The starting design was an 87-residue helical minibinder, set against the 3-hydroxymyristoyl/3-hydroxydecanoyl-(acyl carrier protein) dehydratase of Parapedobacter. All structures and binding effects described here were computed, not measured.

Target sequence: MNNRTPFPDIEELIPHRPPMVMVDRVVAVNGLKTETSFLVKPECLFVHQGILSEMGMLENLAQTSFIFLNYFFIKPNEVLWDKDKDNLGVISTILDLQVTMLPKVGDQLATHTHTELVFTSDFLKICNIQGQVTVAGVTALAATMKMLLQTNEQ

Starting binder: MSKKEISNELIEIFKVLIKKSQEALSNHDKDKIKFMIRLLKKLMKVLEELEDDLDDDDDDDEEIRNDIKGMKLQIKIYLYALERYLQ

Structure prediction before any mutation:
Amino acid sequence: MNNRTPFPDIEELIPHRPPMVMVDRVVAVNGLKTETSFLVKPECLFVHQGILSEMGMLENLAQTSFIFLNYFFIKPNEVLWDKDKDNLGVISTILDLQVTMLPKVGDQLATHTHTELVFTSDFLKICNIQGQVTVAGVTALAATMKMLLQTNEQ
Amino acid sequence: MSKKEISNELIEIFKVLIKKSQEALSNHDKDKIKFMIRLLKKLMKVLEELEDDLDDDDDDDEEIRNDIKGMKLQIKIYLYALERYLQ
């Protein structure tokens, strides 16, 4: 445990709401690296027959990347996710994707991202992401991708 | 219209459809969810058609291919979620 106090509740960090919420909490932010955790529950939308789909892992990774871009970049100015603004984060480019196992109900996802901002303006952020989802230290998914984070104030 | 210009316009449509799908799920709006499934499937088909027209030996087309793959992946995530919600 190197550097971080408790973070805001996830509802303040992402625009997603149940049943699309795929992150339980931020565990750490250290430089350009972010770690989140997520417990795979039977009621999770991406669980079928006790198994979390690769789509669920990708959504978990995308939401982790959204948190970093929105929270870390904005936080020093006390600008958290504003529910009245039209915020959107999407995967725009996939360069590499490997799925090596599918988690099961009861597994705890630990998701790590290294995120580099490529472009930023008042309305758009583009980032390069190297991400990994693990269960008990074993890699389940790894991806190299780009995400767009768009805000609409007009 | 060039392939790059078409891809850029599809990105704009894609962003709108993903946002509306997110809203439909958050609002538990089953009619909208059904509508968004149809629209996302149509966009998937358009992306597949553009992908089929790309030249594997063209570096510019390879960039577009990676963008199409990313958009298709995001669409698959939302189709999965939308269809599961209705079950």
């Amino acid at each position: 445990m190197n550097n971080r106090t408790p973070f805001p509740d996830i509802e303040e960090l992402i625009p997603h709401r149940p049943p699309m919420v795929m992150v339980d909490r931020v565990v750490a932010v250290n430089g350009l690296k972010t770690e989140t955790s997520f417990l795979v529950k039977p009621e999770c939308l991406f669980v079928h027959q006790g198994i979390l789909s690769e789509m669920g892992m990708l959504e978990n990774l995308a939401q982790t990347s959204f948190i970093f871009l929105n929270y870390f970049f904005i936080k020093p100015n006390e600008v958290l996710w504003d529910k009245d603004k039209d915020n959107l984060g999407v995967i725009s480019t996939i360069l590499d994707l490997q799925v090596t196992m599918l988690p099961k109900v009861g597994d705890q996802l630990a998701t790590h991202t290294h995120t580099e901002l490529v472009f930023t303006s008042d309305f758009l952020k583009i980032c390069n992401i190297q991400g990994q989802v693990t269960v008990a230290g074993v890699t389940a998914l790894a991806a190299t991708m780009k995400m767009l984070l768009q805000t609409n104030e007009q | 219209m060039s392939k790059k210009e078409i891809s850029n316009e599809l990105i704009e449509i894609f962003k709108v459809l993903i946002k509306k799908s997110q809203e439909a799920l958050s609002n538990h709006d089953k009619d909208k969810i059904k509508f968004m499934i149809r629209l996302l499937k149509k966009l998937m088909k358009v992306l597949e058609e553009l992908e089929d027209d790309l030249d594997d030996d063209d570096d510019d087309d390879e960039e577009i291919r990676n963008d199409i793959k990313g958009m298709k992946l995001q669409i698959k995530i939302y189709l999965y979620a939308l269809e599961r919600y209705l079950q």

The binder met the target with its first and third helices. On helix 3, Asn66 and Gln74 hydrogen-bonded to the backbone of a target strand, while Leu73, Ile77, Tyr80 and Ala81 covered a largely hydrophobic patch around the target's Phe46, Met55 and Leu58. Helix 1 lay across the target's Leu88 and Val90 and reached its loop at His16.

The first mutant had serine in place of Gly70, leucine in place of Tyr78 and tryptophan in place of Tyr85. It ranked far lower than the starting design, which remained the baseline. Gly70 had sat close to the target strand from Ile91 to Ile94, and the tyrosines had rested on the target's Met20 and Pro19. Serine may have crowded the strand, but the mutant could not be placed reliably enough to tell.

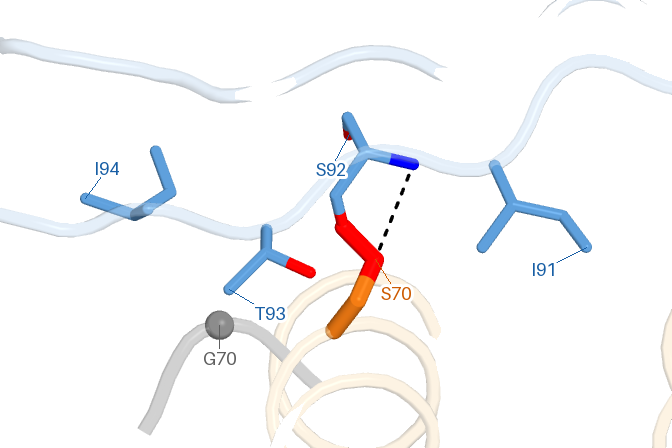
Serine in place of Gly70 beside target residues Ile91 to Ile94, with the old residue gray, the new one orange and the target blue. Here and below, any dashes link polar atoms that lie close in one sampled model; the text follows the consensus of the predictions, so the two can differ.

Glutamine in place of Lys19, with methionine in place of Gln74, was predicted to weaken binding greatly. Lys19 had formed a salt bridge with the target's Asp86, and Gln74 a hydrogen bond to the backbone of its Ile91. Methionine lacks glutamine's amide, a plausible cost, though no trustworthy model of this complex emerged.

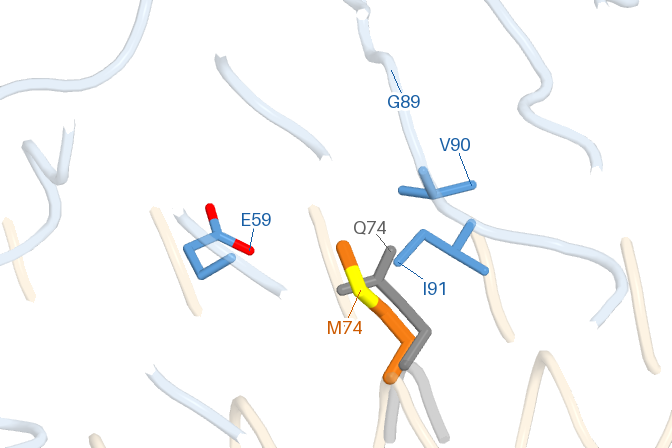
Methionine in place of Gln74, with the target's Glu59, Gly89, Val90 and Ile91.

Arginine in place of Glu23 and tyrosine in place of Leu25 together ranked far lower. Locally, both looked attractive: arginine turned a like-charge pairing with the target's Asp86 into a salt bridge, and tyrosine settled against its Met20. However, the binder's Lys19 lost its own bridge to Asp86, and helix 3 lost packing against the target's Leu58 and Leu45. The gains may have come at the expense of the overall fit.

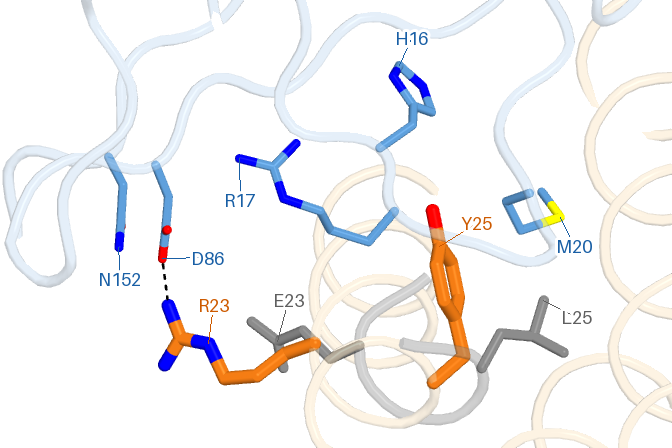
Arginine in place of Glu23 and tyrosine in place of Leu25, with the target's His16, Arg17, Met20 and Asp86.

Arginine in place of Lys19, lysine in place of Val46 and arginine in place of Lys69 were predicted to strengthen binding, and this mutant became the baseline. Arg19 stayed against the target's Leu88 and traded the salt bridge for a hydrogen bond to the Asp86 backbone. Arg69 leaned on the target's Ile94, which lysine had only grazed. Binder position 46 had no lasting contact before or after, so the arginines seemed the likelier contributors, though neither was tested alone.

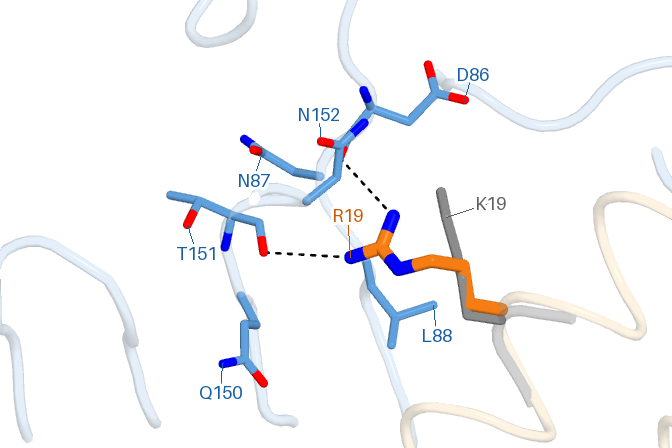
Arginine in place of Lys19, with the target's Asp86, Asn87, Leu88 and Gln150.

With leucine in place of Phe14 and methionine in place of Ile18, the design ranked lower. Both original residues had pressed on the target's Val90. Methionine still did, but leucine hardly reached it, and the binder's Gln74 also slipped off it. New contacts with Val90 from the binder's Ile11 and Lys15 apparently did not compensate.

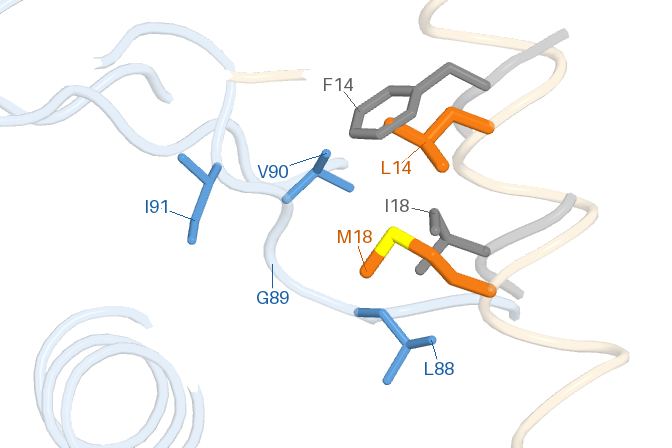
Leucine in place of Phe14 and methionine in place of Ile18, with target residues Leu88 to Ile91.

Glutamine in place of Arg69, tyrosine in place of Ala81 and arginine in place of Tyr85 were predicted to be strongly deleterious. Tyr81 kept alanine's target neighbors, Met20, Leu45 and Phe46, and added a hydrogen bond to Glu59. But Gln69 and Arg85 nearly lost touch with the target's Ile94 and Pro19, and packing against its Leu58 and Ser53 disappeared. A bulky ring at position 81 may have nudged helix 3 out of its seat.

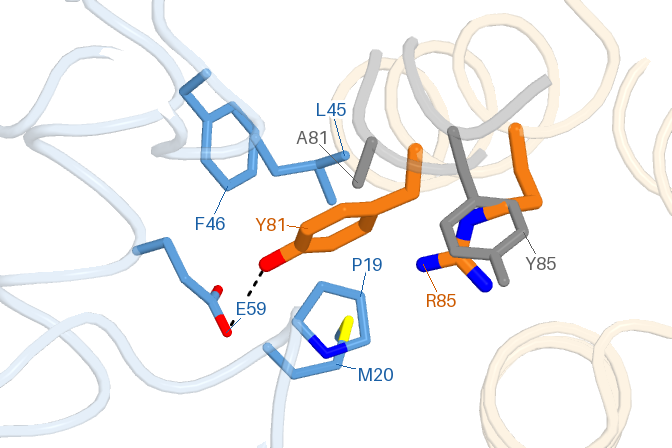
Tyrosine in place of Ala81 and arginine in place of Tyr85, with the target's Pro19, Met20, Leu45, Phe46 and Glu59.

The next mutant carried lysine in place of Arg19, methionine in place of Arg69 and asparagine in place of Ala81. It ranked far lower, and its position on the target was uncertain. It gave up the arginines that had met the target's Asp86 and Ile94 and put a polar amide where alanine had faced hydrophobic residues. Any of these could have hurt.

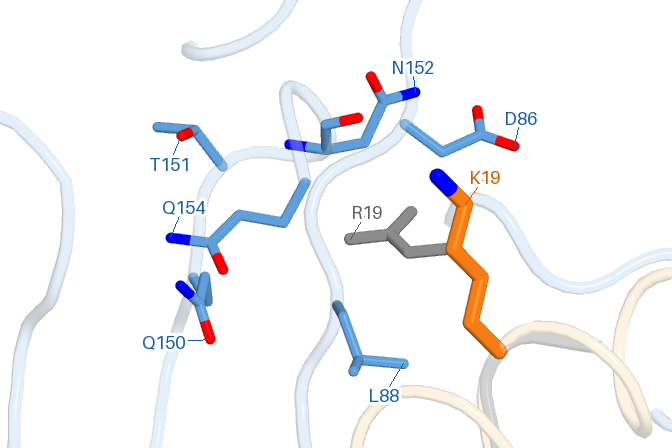
Lysine in place of Arg19, laid onto the earlier design's pose, with the target's Asp86, Leu88 and Gln150.

Tyrosine in place of Gln22, paired with threonine in place of Ser26, ranked higher, and both were carried forward. Glutamine had simply rested against the target's His16. Tyrosine kept that contact, extended it to the target's Met20 and Leu88, and hydrogen-bonded to the backbone of its Pro15 and Arg17. Threonine packed against Arg17, which serine had scarcely reached. A ring tipped with a hydroxyl probably suited a loop offering both nonpolar surface and free backbone groups.

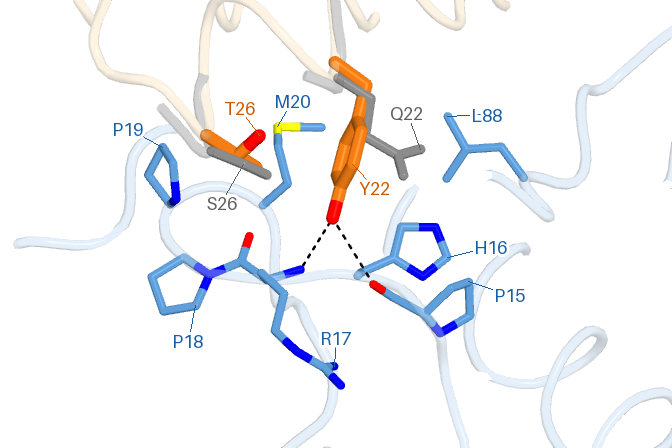
Tyrosine in place of Gln22 and threonine in place of Ser26, with target residues Pro15 to Met20 and Leu88.

Histidine in place of Arg19, isoleucine in place of Met71 and valine in place of Ile77 were predicted to weaken binding sharply. In the new baseline Arg19 formed a salt bridge with the target's Asp86, which histidine only brushed. Binder position 71 stayed peripheral. Valine kept isoleucine's target partners, Phe46, Met55, Leu58 and Glu59, though it may have filled the space less well. The contacts did not fully explain so large a drop.

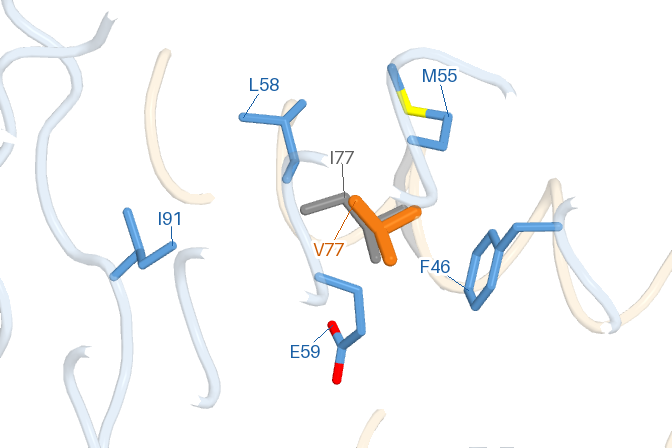
Valine in place of Ile77, with the target's Phe46, Met55, Leu58 and Glu59.

Combining phenylalanine in place of Ile11 with leucine in place of Arg19 was predicted to be neutral, and the baseline stood. Phenylalanine lay against the target's Ser92 and Leu148, where isoleucine had made little contact, while leucine gave up the salt bridge to the target's Asp86. Gain and loss may have canceled, or neither mattered much.

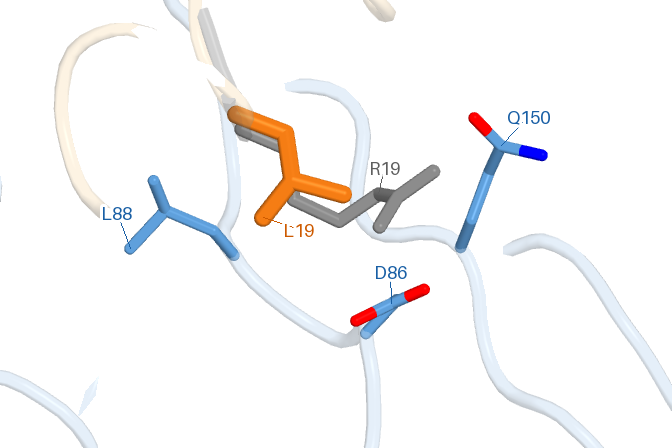
Leucine in place of Arg19, with the target's Asp86, Leu88 and Gln150.

A mutant with asparagine in place of Arg19 and leucine in place of Ile77 ranked lower. Asparagine exchanged the salt bridge for contact with the target's Asn87 and a hydrogen bond to its Leu88 backbone. Leucine touched the same residues as isoleucine, so any cost there presumably came from its different branching.

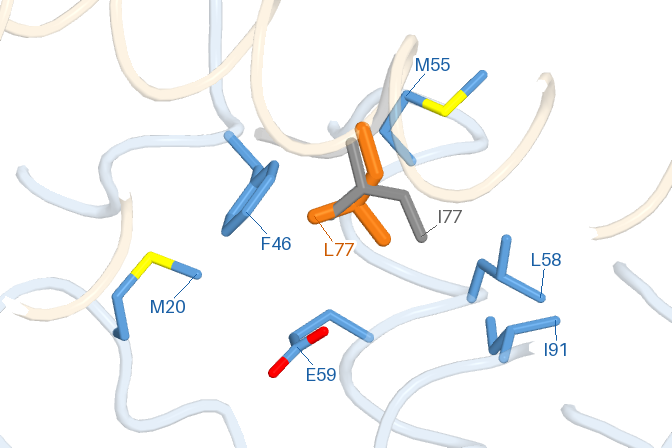
Leucine in place of Ile77, with the target's Phe46, Met55, Leu58 and Glu59.

Leucine in place of both Phe14 and Lys15 was predicted to be beneficial, giving a new baseline. Leu15 kept lysine's contact with the target's Gln150 and added its Val90, which Leu14 this time also held. The binder's Ile11 gained contact with the target's Ser92, while Tyr85 on helix 3 left the target's Pro19. Since Leu14 had also appeared in a lower-ranked mutant, its value probably depended on its neighbors, here a more hydrophobic cluster around Val90.

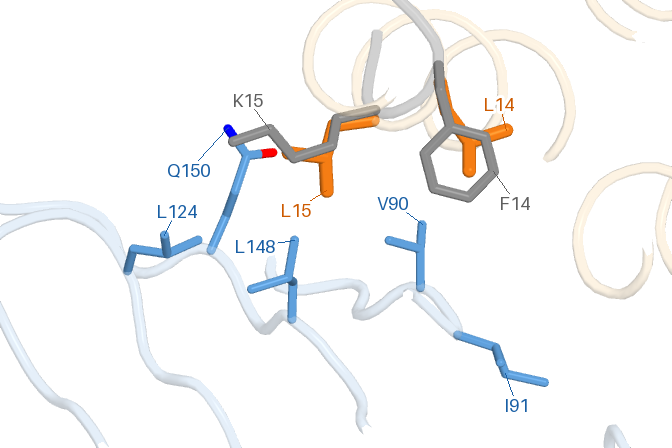
Leucine in place of Phe14 and of Lys15, with the target's Val90, Leu148 and Gln150.

Lysine in place of Arg19, serine in place of Asp67 and lysine in place of Tyr78 ranked lower as a set. Arg19 had by now made only glancing contacts, and Lys19 reached the target's Asn87. Ser67 bonded to the backbone of the target's Ser92, whereas aspartate had bonded to Thr93. Lys78 largely lost tyrosine's packing against the target's Met20, perhaps because a flexible, charged chain covers methionine less well than a ring.

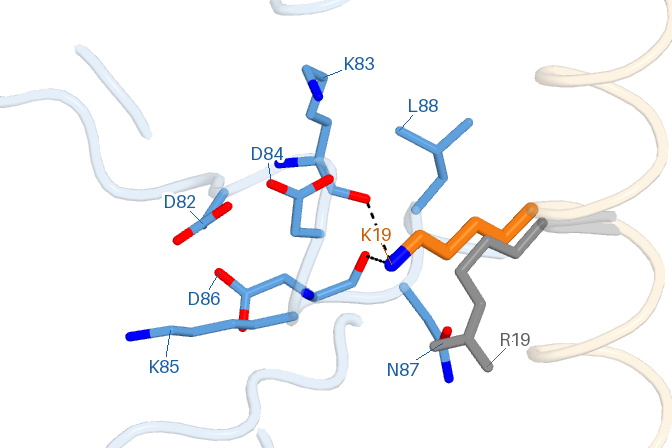
Lysine in place of Arg19, with target residues Asp82 to Leu88.

Phenylalanine in place of Leu73, leucine in place of Gln74 and glutamine in place of Tyr80 were predicted to be highly deleterious. Phe73 kept the same partners, and Gln80 stayed on the target's Phe46 and Met55 while hydrogen-bonding to its Ser53. Leu74, however, could not bond to the target's Ile91 backbone, and helix 1 lost some packing. That echoed the earlier methionine at position 74, although neither mutation was tested alone.

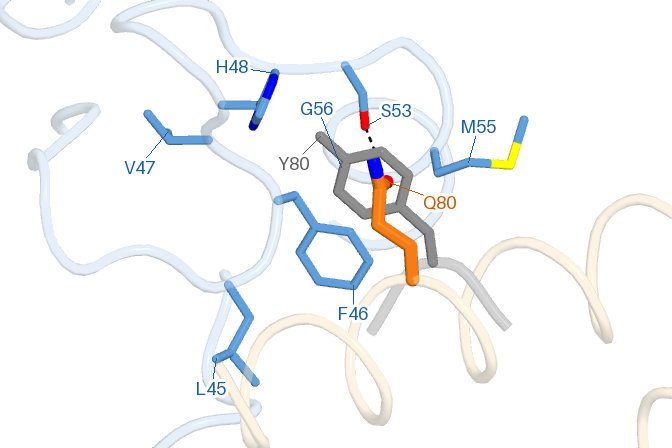
Glutamine in place of Tyr80, with the target's Phe46, Ser53 and Met55.

With tryptophan in place of Ile18 and methionine in place of Leu73, binding was predicted to weaken. Tryptophan spread beyond the target's Val90 onto Leu88 and Gly89. Methionine lost leucine's contacts with the target's Met55 and Leu97, and the binder's Ile77 came away from the target's Leu58. Thinner packing under helix 3 may have outweighed the added surface on helix 1.

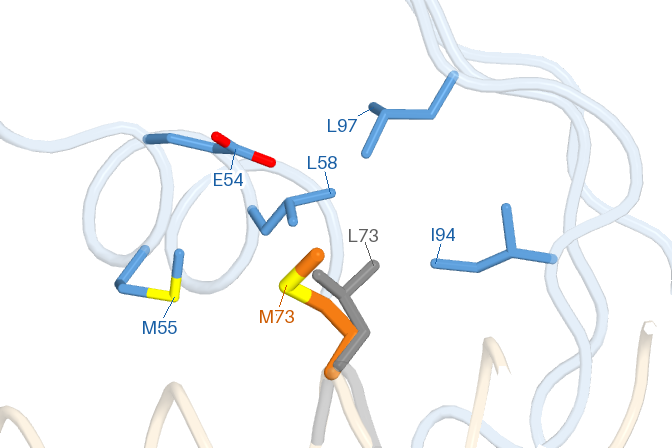
Methionine in place of Leu73, with the target's Met55, Leu58, Ile94 and Leu97.

The best design overall carried Leu14, Leu15, Arg19, Tyr22, Thr26, Lys46 and Arg69. It ranked far higher than the start, and its interface was predicted with confidence.

Final binder: MSKKEISNELIEILLVLIRKSYEALTNHDKDKIKFMIRLLKKLMKKLEELEDDLDDDDDDDEEIRNDIRGMKLQIKIYLYALERYLQ

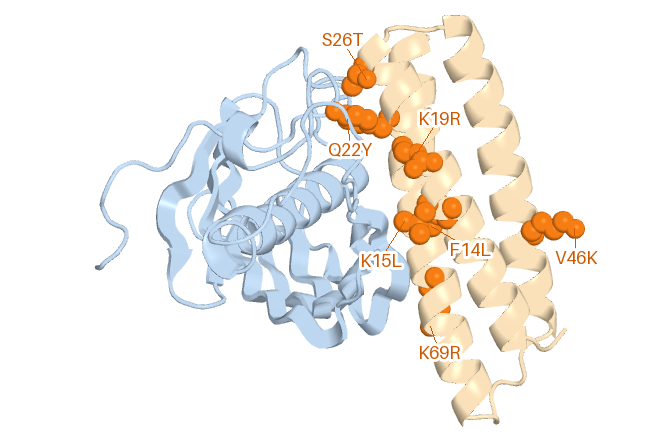
The final complex, with the target pale blue, the binder pale orange and side chains that differ from the start as orange spheres.

Taken together, the predictions favored a binder anchored by helix 3: Leu73, Ile77 and Tyr80 on the target's hydrophobic patch, a small Ala81 beside them, and an aromatic Tyr78 against the target's Met20. They favored keeping the binder's Asn66, Asp67 and Gln74 hydrogen-bonded to the target strand, with Gly70 leaving room and Arg69 lying over the target's Ile94. The binder's Arg84, never varied, bonded to the target loop at Val47 and His48. On helix 1, they favored aliphatic side chains at positions 14, 15 and 18 around the target's Val90, and Tyr22 with Thr26 against its Pro15 to Met20 loop. Arginine was retained at binder position 19, though leucine was tolerated in one pairing.

The predictions disfavored mutants that removed the amide at binder position 74, enlarged 70 or 81, reshaped 18, 73 or 77, or took the ring from 78 or 80. Because mutations always came in groups, each of these preferences is an inference. More broadly, a new salt bridge or hydrogen bond did not rescue mutants that lost packing against the target's Leu58, so the predictions favored adding contacts at the edges while leaving that central fit intact.